Researcher: The target is the TrpR-related protein YerC/YecD from Enterococcus: MKIDKIQDGHGDEFFRSLLALETLEDCYNYFDDLMTLKELDSMIQRFEVAKLLVLNKTYSDISEATGSSTTTISRVKRILDEGNGGLLEMVHRIDEQDDRELHR

The starting nanobody, numbered sequentially along its chain, is: QVQLQESGGGLVQPGGSLRLSCAASGFTLRNNNNYWVRQAPEKGLEWVSTISGGDGSTYYKESVKGRFTVSRDNAKNTLYLQMNSLKPEDAAQYYCATALDTGYYHYRIYRGQGTQVTVSS

Co-folded model of the target and the binder:
Amino acid sequence: MKIDKIQDGHGDEFFRSLLALETLEDCYNYFDDLMTLKELDSMIQRFEVAKLLVLNKTYSDISEATGSSTTTISRVKRILDEGNGGLLEMVHRIDEQDDRELHR
Amino acid sequence: QVQLQESGGGLVQPGGSLRLSCAASGFTLRNNNNYWVRQAPEKGLEWVSTISGGDGSTYYKESVKGRFTVSRDNAKNTLYLQMNSLKPEDAAQYYCATALDTGYYHYRIYRGQGTQVTVSS
């Protein structure tokens, strides 16, 4: 894993801070303080690209919907197919949560 | 109507094997990415395996590589997961999942009711 190269306690502490978030408002406040809007937009865009790739959308459709380059889309596809599963798992989890609320 | 029905779960000893099946109706598995995901009590969904639509490329979570094999029988429209060398940490409710497009900005992953895999001495 690329993240294994962060081999001190600072990485763990940062990730524990993410696990301490409780609401969407917490997330918006925390990341607005922590990141530039450009950095946050890039992360959001990659997640949107991941969702559309899971749906088998074409690169053209994804580029039109998200504004992403084909290079970005290809990179996310490789992560979904060959990565550690973290992004793919989260796409499935968010969809499952939405489905559960829809069918309450 | 889209439906997925998992079967083949059960109780098995550590080191044992099970073969899960997922019968699909209302759509063609081959045209879509198909996934096996699982959920243990008090945990979120965990991705296990992917078989890609079209070319049938397969991908696995590292913890199951070499032990699990995903396959698809296009004639039966059925997805399979062969699970060998089962470990206690593999115990979970197993779901097959397929993402189907219902619109440009609508996204839906369809899952069945799941099948329980229990690994105990």
């Amino acid at each position: 894993m690329k993240i294994d190269k962060i081999q001190d306690g600072h990485g763990d502490e940062f990730f524990r801070s993410l696990l301490a978030l409780e609401t969407l408002e917490d997330c918006y406040n925390y990341f607005d303080d922590l990141m530039t809007l450009k950095e946050l937009d890039s992360m959001i865009q990659r997640f949107e690209v991941a969702k559309l790739l899971v749906l088998n959308k074409t690169y053209s459709d994804i580029s039109e919907a998200t504004g992403s380059s084909t290079t970005t889309i290809s990179r996310v596809k490789r992560i979904l197919d060959e990565g550690n599963g973290g992004l793919l798992e989260m796409v499935h989890r968010i969809d499952e949560q939405d489905d559960r609320e829809l069918h309450r | 109507q889209v439906q997925l029905q998992e079967s083949g779960g059960g109780l098995v000893q550590p080191g044992g094997s099970l073969r899960l099946s997922c019968a699909a109706s209302g759509f063609t598995l081959r045209n879509n990415n198909n996934y096996w995901v699982r959920q243990a009590p008090e945990k979120g969904l965990e991705w296990v395996s992917t078989i890609s639509g079209g070319d049938g490329s397969t991908y696995y979570k590292e913890s199951v590589k070499g032990r699990f094999t995903v396959s698809r029988d296009n004639a039966k429209n059925t997805l399979y997961l062969q699970m060998n060398s089962l470990k206690p940490e593999d115990a979970a409710q197993y779901y097959c999942a397929t993402a189907l497009d219902t619109g440009y900005y609508h996204y839906r992953i369809y899952r069945g009711q799941g099948t329980q895999v229990t690994v105990s001495s």

Modeller: Every structure and binding outcome here comes from computation rather than experiment.

Researcher: The first trial is L100Y in CDR3, where Leu100 only grazes the target's Leu55. Is this variant predicted to bind worse?

Modeller: No, about equally, so the start remains the reference. Tyr100 finds no stable partner, and a few contacts elsewhere in CDR3 drop out. This side chain probably contributes little.

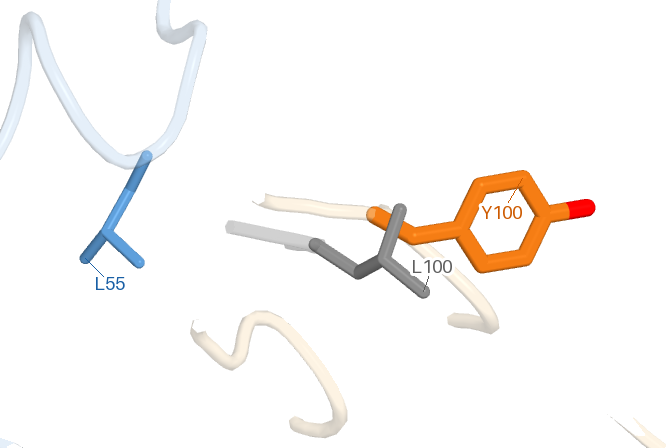
L100Y near target Leu55, with the old side chain gray, the new one orange and target residues blue. Each close-up shows one of several predicted models, with close polar atoms joined by dashes; the discussion ignores those that don't recur across predictions.

Researcher: Ala99, also in CDR3, rests against the target's Val54 and Leu55. Does A99P undermine what the reference does well?

Modeller: No, it builds on it in the predictions and becomes the reference. Pro99 keeps both contacts, while nearby ones rearrange, with binder Arg108 now lying against target Asp99. Proline's ring may steady the loop against this nonpolar patch.

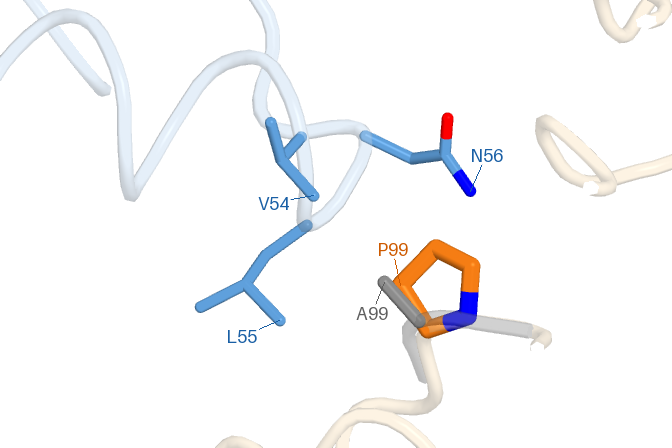
A99P with target Val54, Leu55 and Asn56.

Researcher: P99I replaces that proline beside the same two target residues. Should it be avoided?

Modeller: Yes, predicted binding drops sharply. No reliable binding pose emerges, perhaps because isoleucine's bulky, branched side chain cannot fit here.

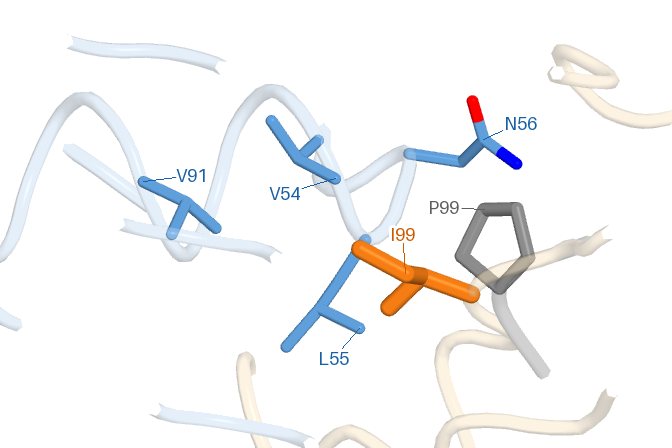
P99I overlaid on the earlier pose, with target Val54, Leu55, Asn56 and Val91.

Researcher: Tyr35 in CDR1 contacts the target's Val54, Leu88 and His92. Is Y35R expected to enhance or reduce affinity?

Modeller: It is expected to reduce it greatly. The variant has no convincing placement on the target. Arginine probably makes a poor substitute because it brings a flexible, charged chain to a largely nonpolar surface.

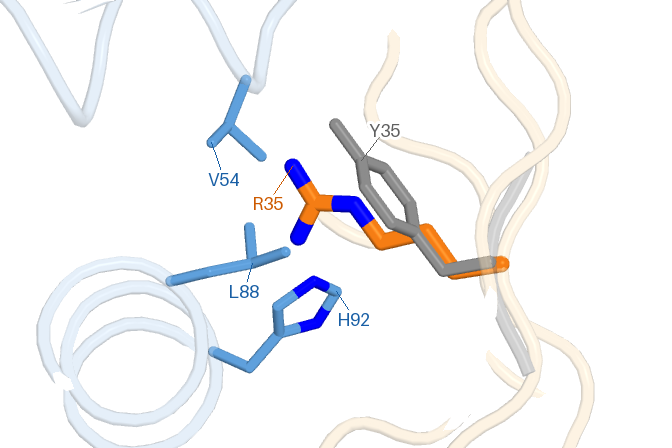
Y35R overlaid on the earlier pose, with target Val54, Leu88 and His92.

Researcher: Y35T puts a small, uncharged residue in place of the same ring. Is that variant going to bind worse?

Modeller: Yes, it is predicted to bind worse, and its pose is also uncertain. Threonine is probably too short to span those three target residues. Both results suggest that the broad aromatic ring matters.

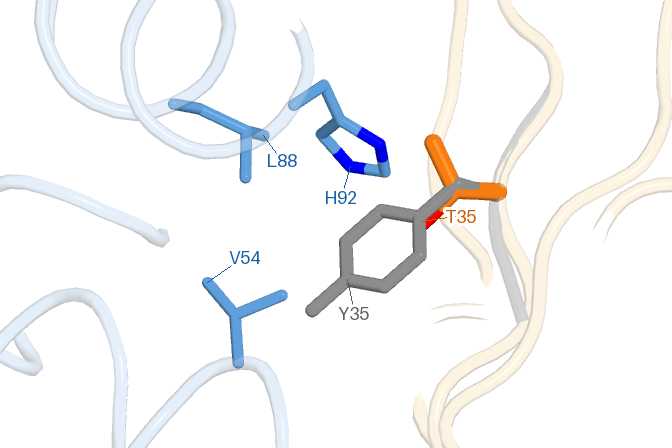
Y35T with target Val54, Leu88 and His92.

Researcher: Asp101 in CDR3 forms a salt bridge with the target's Lys57. Does D101K undermine the reference?

Modeller: Yes, it severely undermines predicted binding, leaving no dependable pose. The likely cause is that an attraction between opposite charges becomes a repulsion between two lysines.

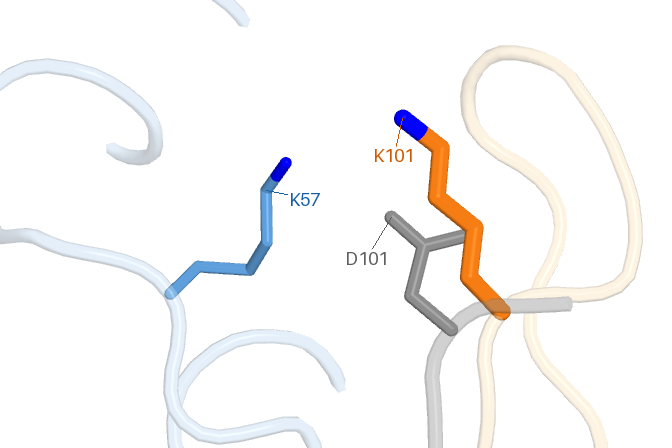
D101K with target Lys57.

Researcher: Ile109 in CDR3 touches the target's Val54, His92 and Asp95, and its backbone hydrogen-bonds to that aspartate. Should I109D be avoided?

Modeller: Not necessarily; it is predicted to be neutral, and the reference stays. Asp109 loses the Val54 contact but keeps the others and adds a hydrogen bond to target His92. New polar bonds, here and elsewhere, may offset the lost packing.

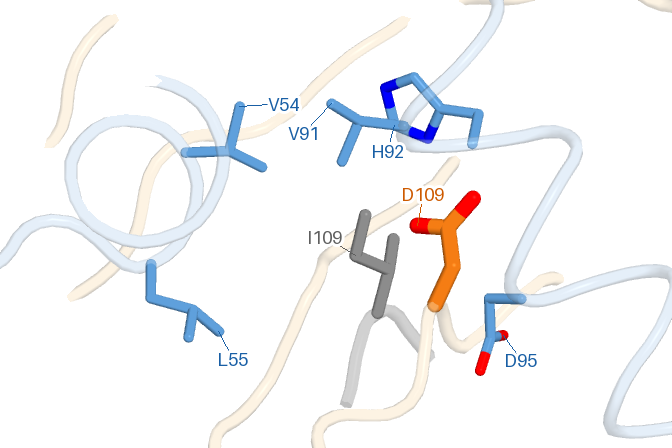
I109D with target Val54, His92, Asp95 and their neighbours.

Researcher: Asn33 in CDR1 sits against the target's Asn56, hydrogen-bonding through both side chain and backbone. Is N33S expected to enhance or reduce affinity?

Modeller: A large reduction is expected. The modelled complex has no trustworthy arrangement. Serine is polar too, but it probably lacks the reach to reproduce the amide's bonding with this target loop.

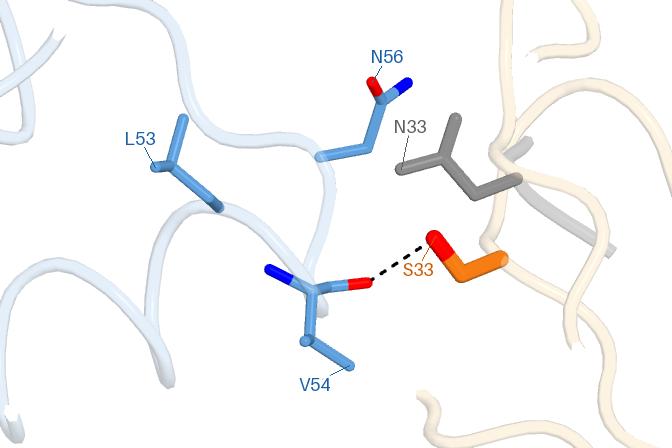
N33S with target Leu53, Val54 and Asn56.

Researcher: P99G removes the ring that meets the target's Val54 and Leu55. Is this variant predicted to bind worse?

Modeller: No, about equally, so proline stays. Gly99 gives up that packing but makes a backbone hydrogen bond to target Asn56, which binder Asn32 now also leans on. Glycine's flexibility may allow this compensation.

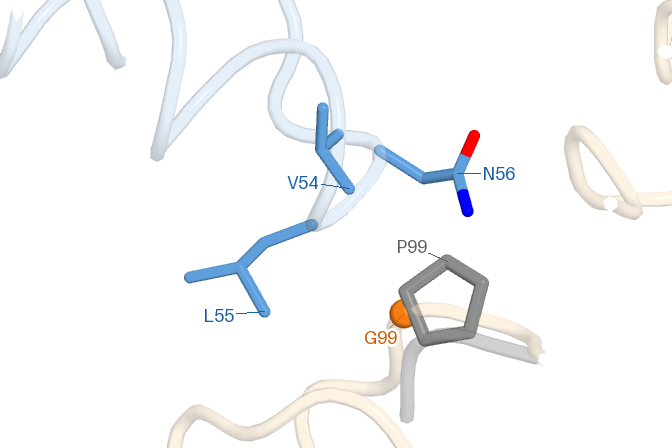
P99G with target Val54, Leu55 and Asn56.

Researcher: In the reference, Asn32 of CDR1 just brushes the target's Asn56. Does N32L undermine anything?

Modeller: No, it keeps pace in the predictions, without being carried forward. Leu32 makes the same marginal contact, which may explain why its different chemistry hardly matters.

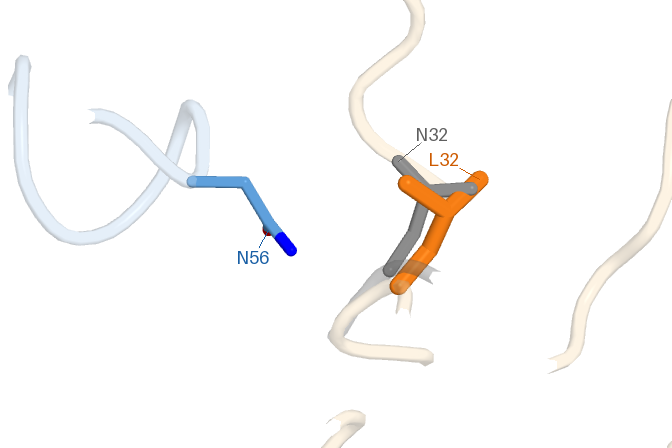
N32L with target Asn56.

Researcher: Arg108 in CDR3 lies against the target's Asp99 and forms a salt bridge with it. Should R108Q be avoided?

Modeller: Not necessarily; modelled binding is about the same. Gln108 loses the bridge and only skims target Leu55 and Asp95. The charge pair may be worth little, as is common when water competes for both partners.

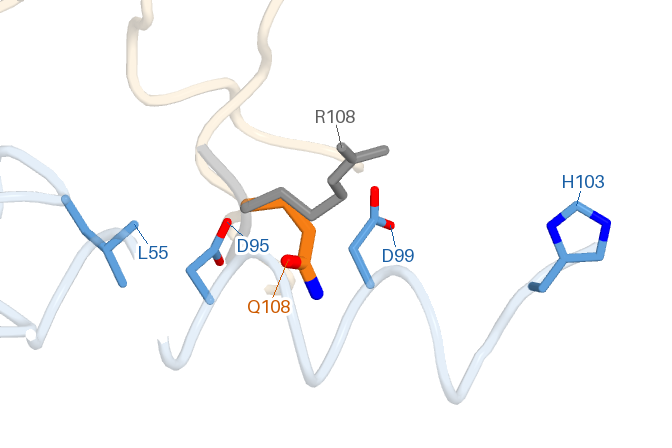
R108Q with target Leu55, Asp95, Asp99 and His103.

Researcher: R108S swaps the same bridging arginine for something much smaller. Is it expected to enhance or reduce affinity?

Modeller: It is expected to do neither, and Arg108 stays. Ser108 scarcely reaches the target, again suggesting a tolerant position. Other contacts also vanish, including binder Asp101's bridge to target Lys57, so the contacts don't fully explain the tie.

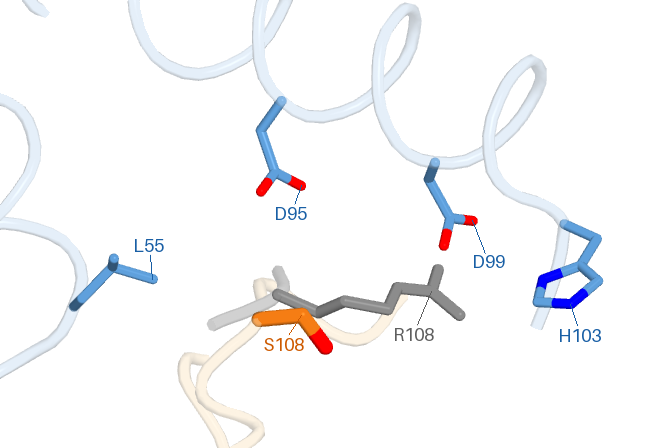
R108S with target Leu55, Asp95, Asp99 and His103.

Researcher: Gly53 in CDR2 has no consistent contact with the target. Is the G53A variant going to bind worse?

Modeller: No, it is predicted to bind far better and becomes the reference. Ala53 nestles against target Asn56. Among other shifts, binder Asn33 gains a hydrogen bond to the backbone of target Val54. The added methyl may fill a small gap while restraining CDR2.

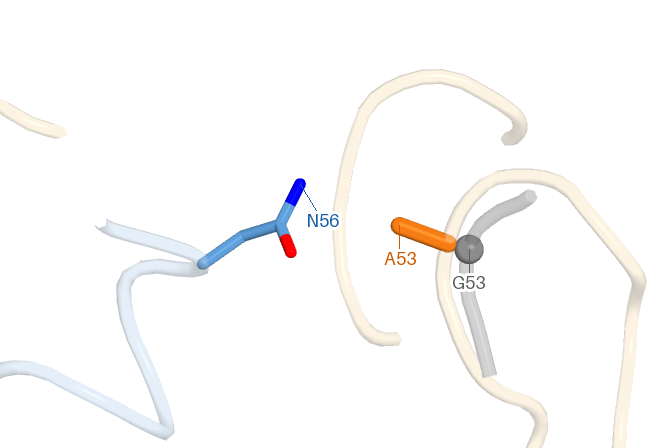
G53A with target Asn56.

Researcher: Pro99 still meets the target's Val54 and Leu55. Does P99T undermine this new reference?

Modeller: Yes, predicted binding suffers badly, with no credible pose. Threonine, like isoleucine, branches right beside the backbone. Since alanine, glycine and proline are all accommodated, that branching is the likely problem.

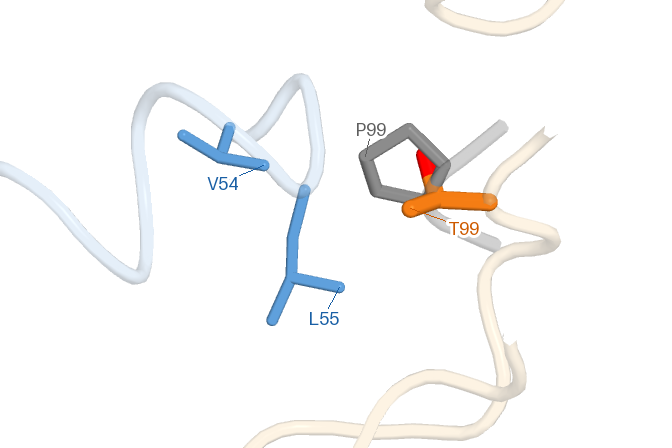
P99T with target Val54 and Leu55.

Researcher: Ile109 now touches the target's Val91, His92 and Asp95, keeping its backbone bond to Asp95. Should I109M be avoided?

Modeller: Yes, computed binding falls steeply. Met109 contacts target Leu55 and Asp95 but loses Val91, His92 and the backbone bond. Aspartate preserves that bond and the His92 contact, so methionine's longer chain may be displacing the loop.

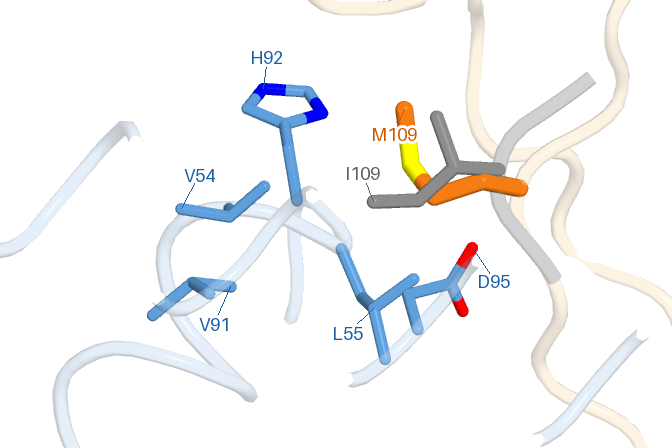
I109M with target Val54, Leu55, Val91, His92 and Asp95.

Researcher: D101E lengthens the acidic side chain that pairs with the target's Lys57. Is it expected to enhance or reduce affinity?

Modeller: It is expected to reduce it. Glu101 keeps the salt bridge, but contacts shift elsewhere, and binder Ile109 leaves target Val91. Alongside the lysine result, this suggests that both charge and length matter.

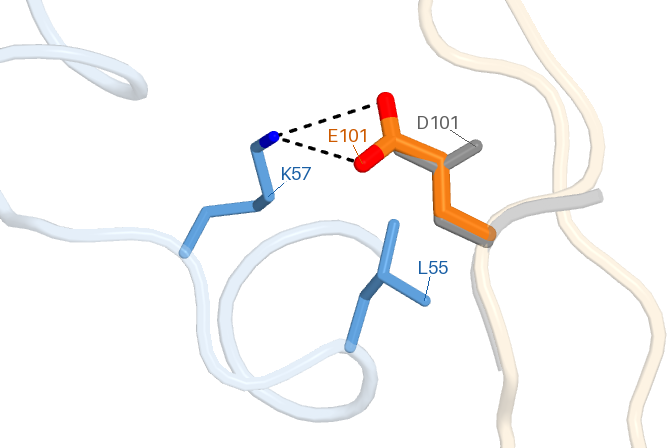
D101E with target Leu55 and Lys57.

Researcher: Tyr107 in CDR3 rests on the target's Lys51 and Leu55. Is the Y107M variant predicted to bind worse?

Modeller: No, better, and it becomes the reference. Met107 keeps both contacts and adds target Val54, while binder Tyr105 gains target Leu52, Lys57 and Ala65. A slimmer, flexible nonpolar chain may let the loop settle closer.

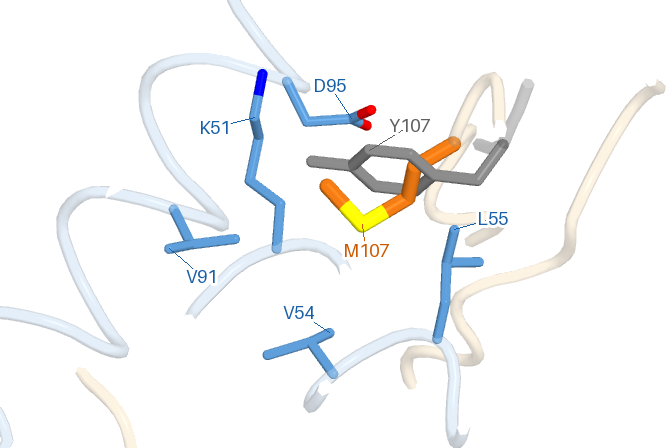
Y107M with target Lys51, Val54, Leu55, Val91 and Asp95.

Researcher: Which design ranks best overall?

Modeller: The one combining G53A, A99P and Y107M, predicted to bind far better than the start: QVQLQESGGGLVQPGGSLRLSCAASGFTLRNNNNYWVRQAPEKGLEWVSTISAGDGSTYYKESVKGRFTVSRDNAKNTLYLQMNSLKPEDAAQYYCATPLDTGYYHMRIYRGQGTQVTVSS

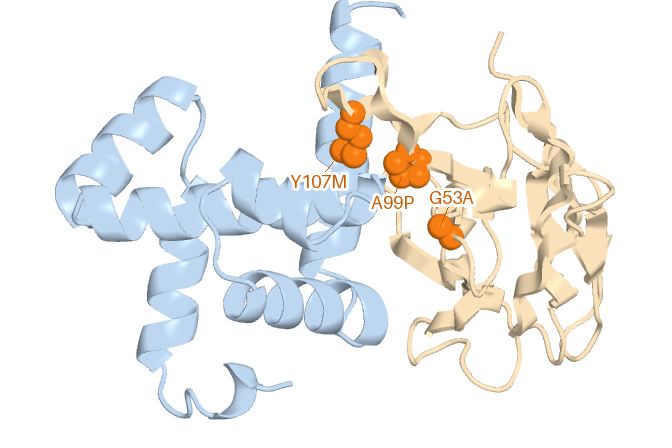
The final complex, with the target pale blue, the binder pale orange and the side chains changed by G53A, A99P and Y107M as orange spheres.

Researcher: What does this target want from a binder?

Modeller: The predictions favor close nonpolar packing around its Val54 and Leu55, supplied by the binder's aromatic Tyr35, compact Pro99 and flexible Met107. For the target's Asn56 and Lys57 loop, they favor the binder's Asn33 amide, short acidic Asp101 and small Ala53, although that alanine's direct contact is not evident in the final complex.

Binder Ile109 holds the target's His92 and Asp95, and aspartate does about as well in an earlier reference. The binder's Val37, Leu45, Trp47, Tyr59 and Lys61 also line the target between Asp81 and Glu96, but no trial tests them.

Binder positions 32, 100 and 108 tolerate the substitutions tried. The predictions argue against isoleucine or threonine at 99, losing the ring at 35, serine at 33, methionine at 109, and reversing the charge or lengthening the side chain at 101.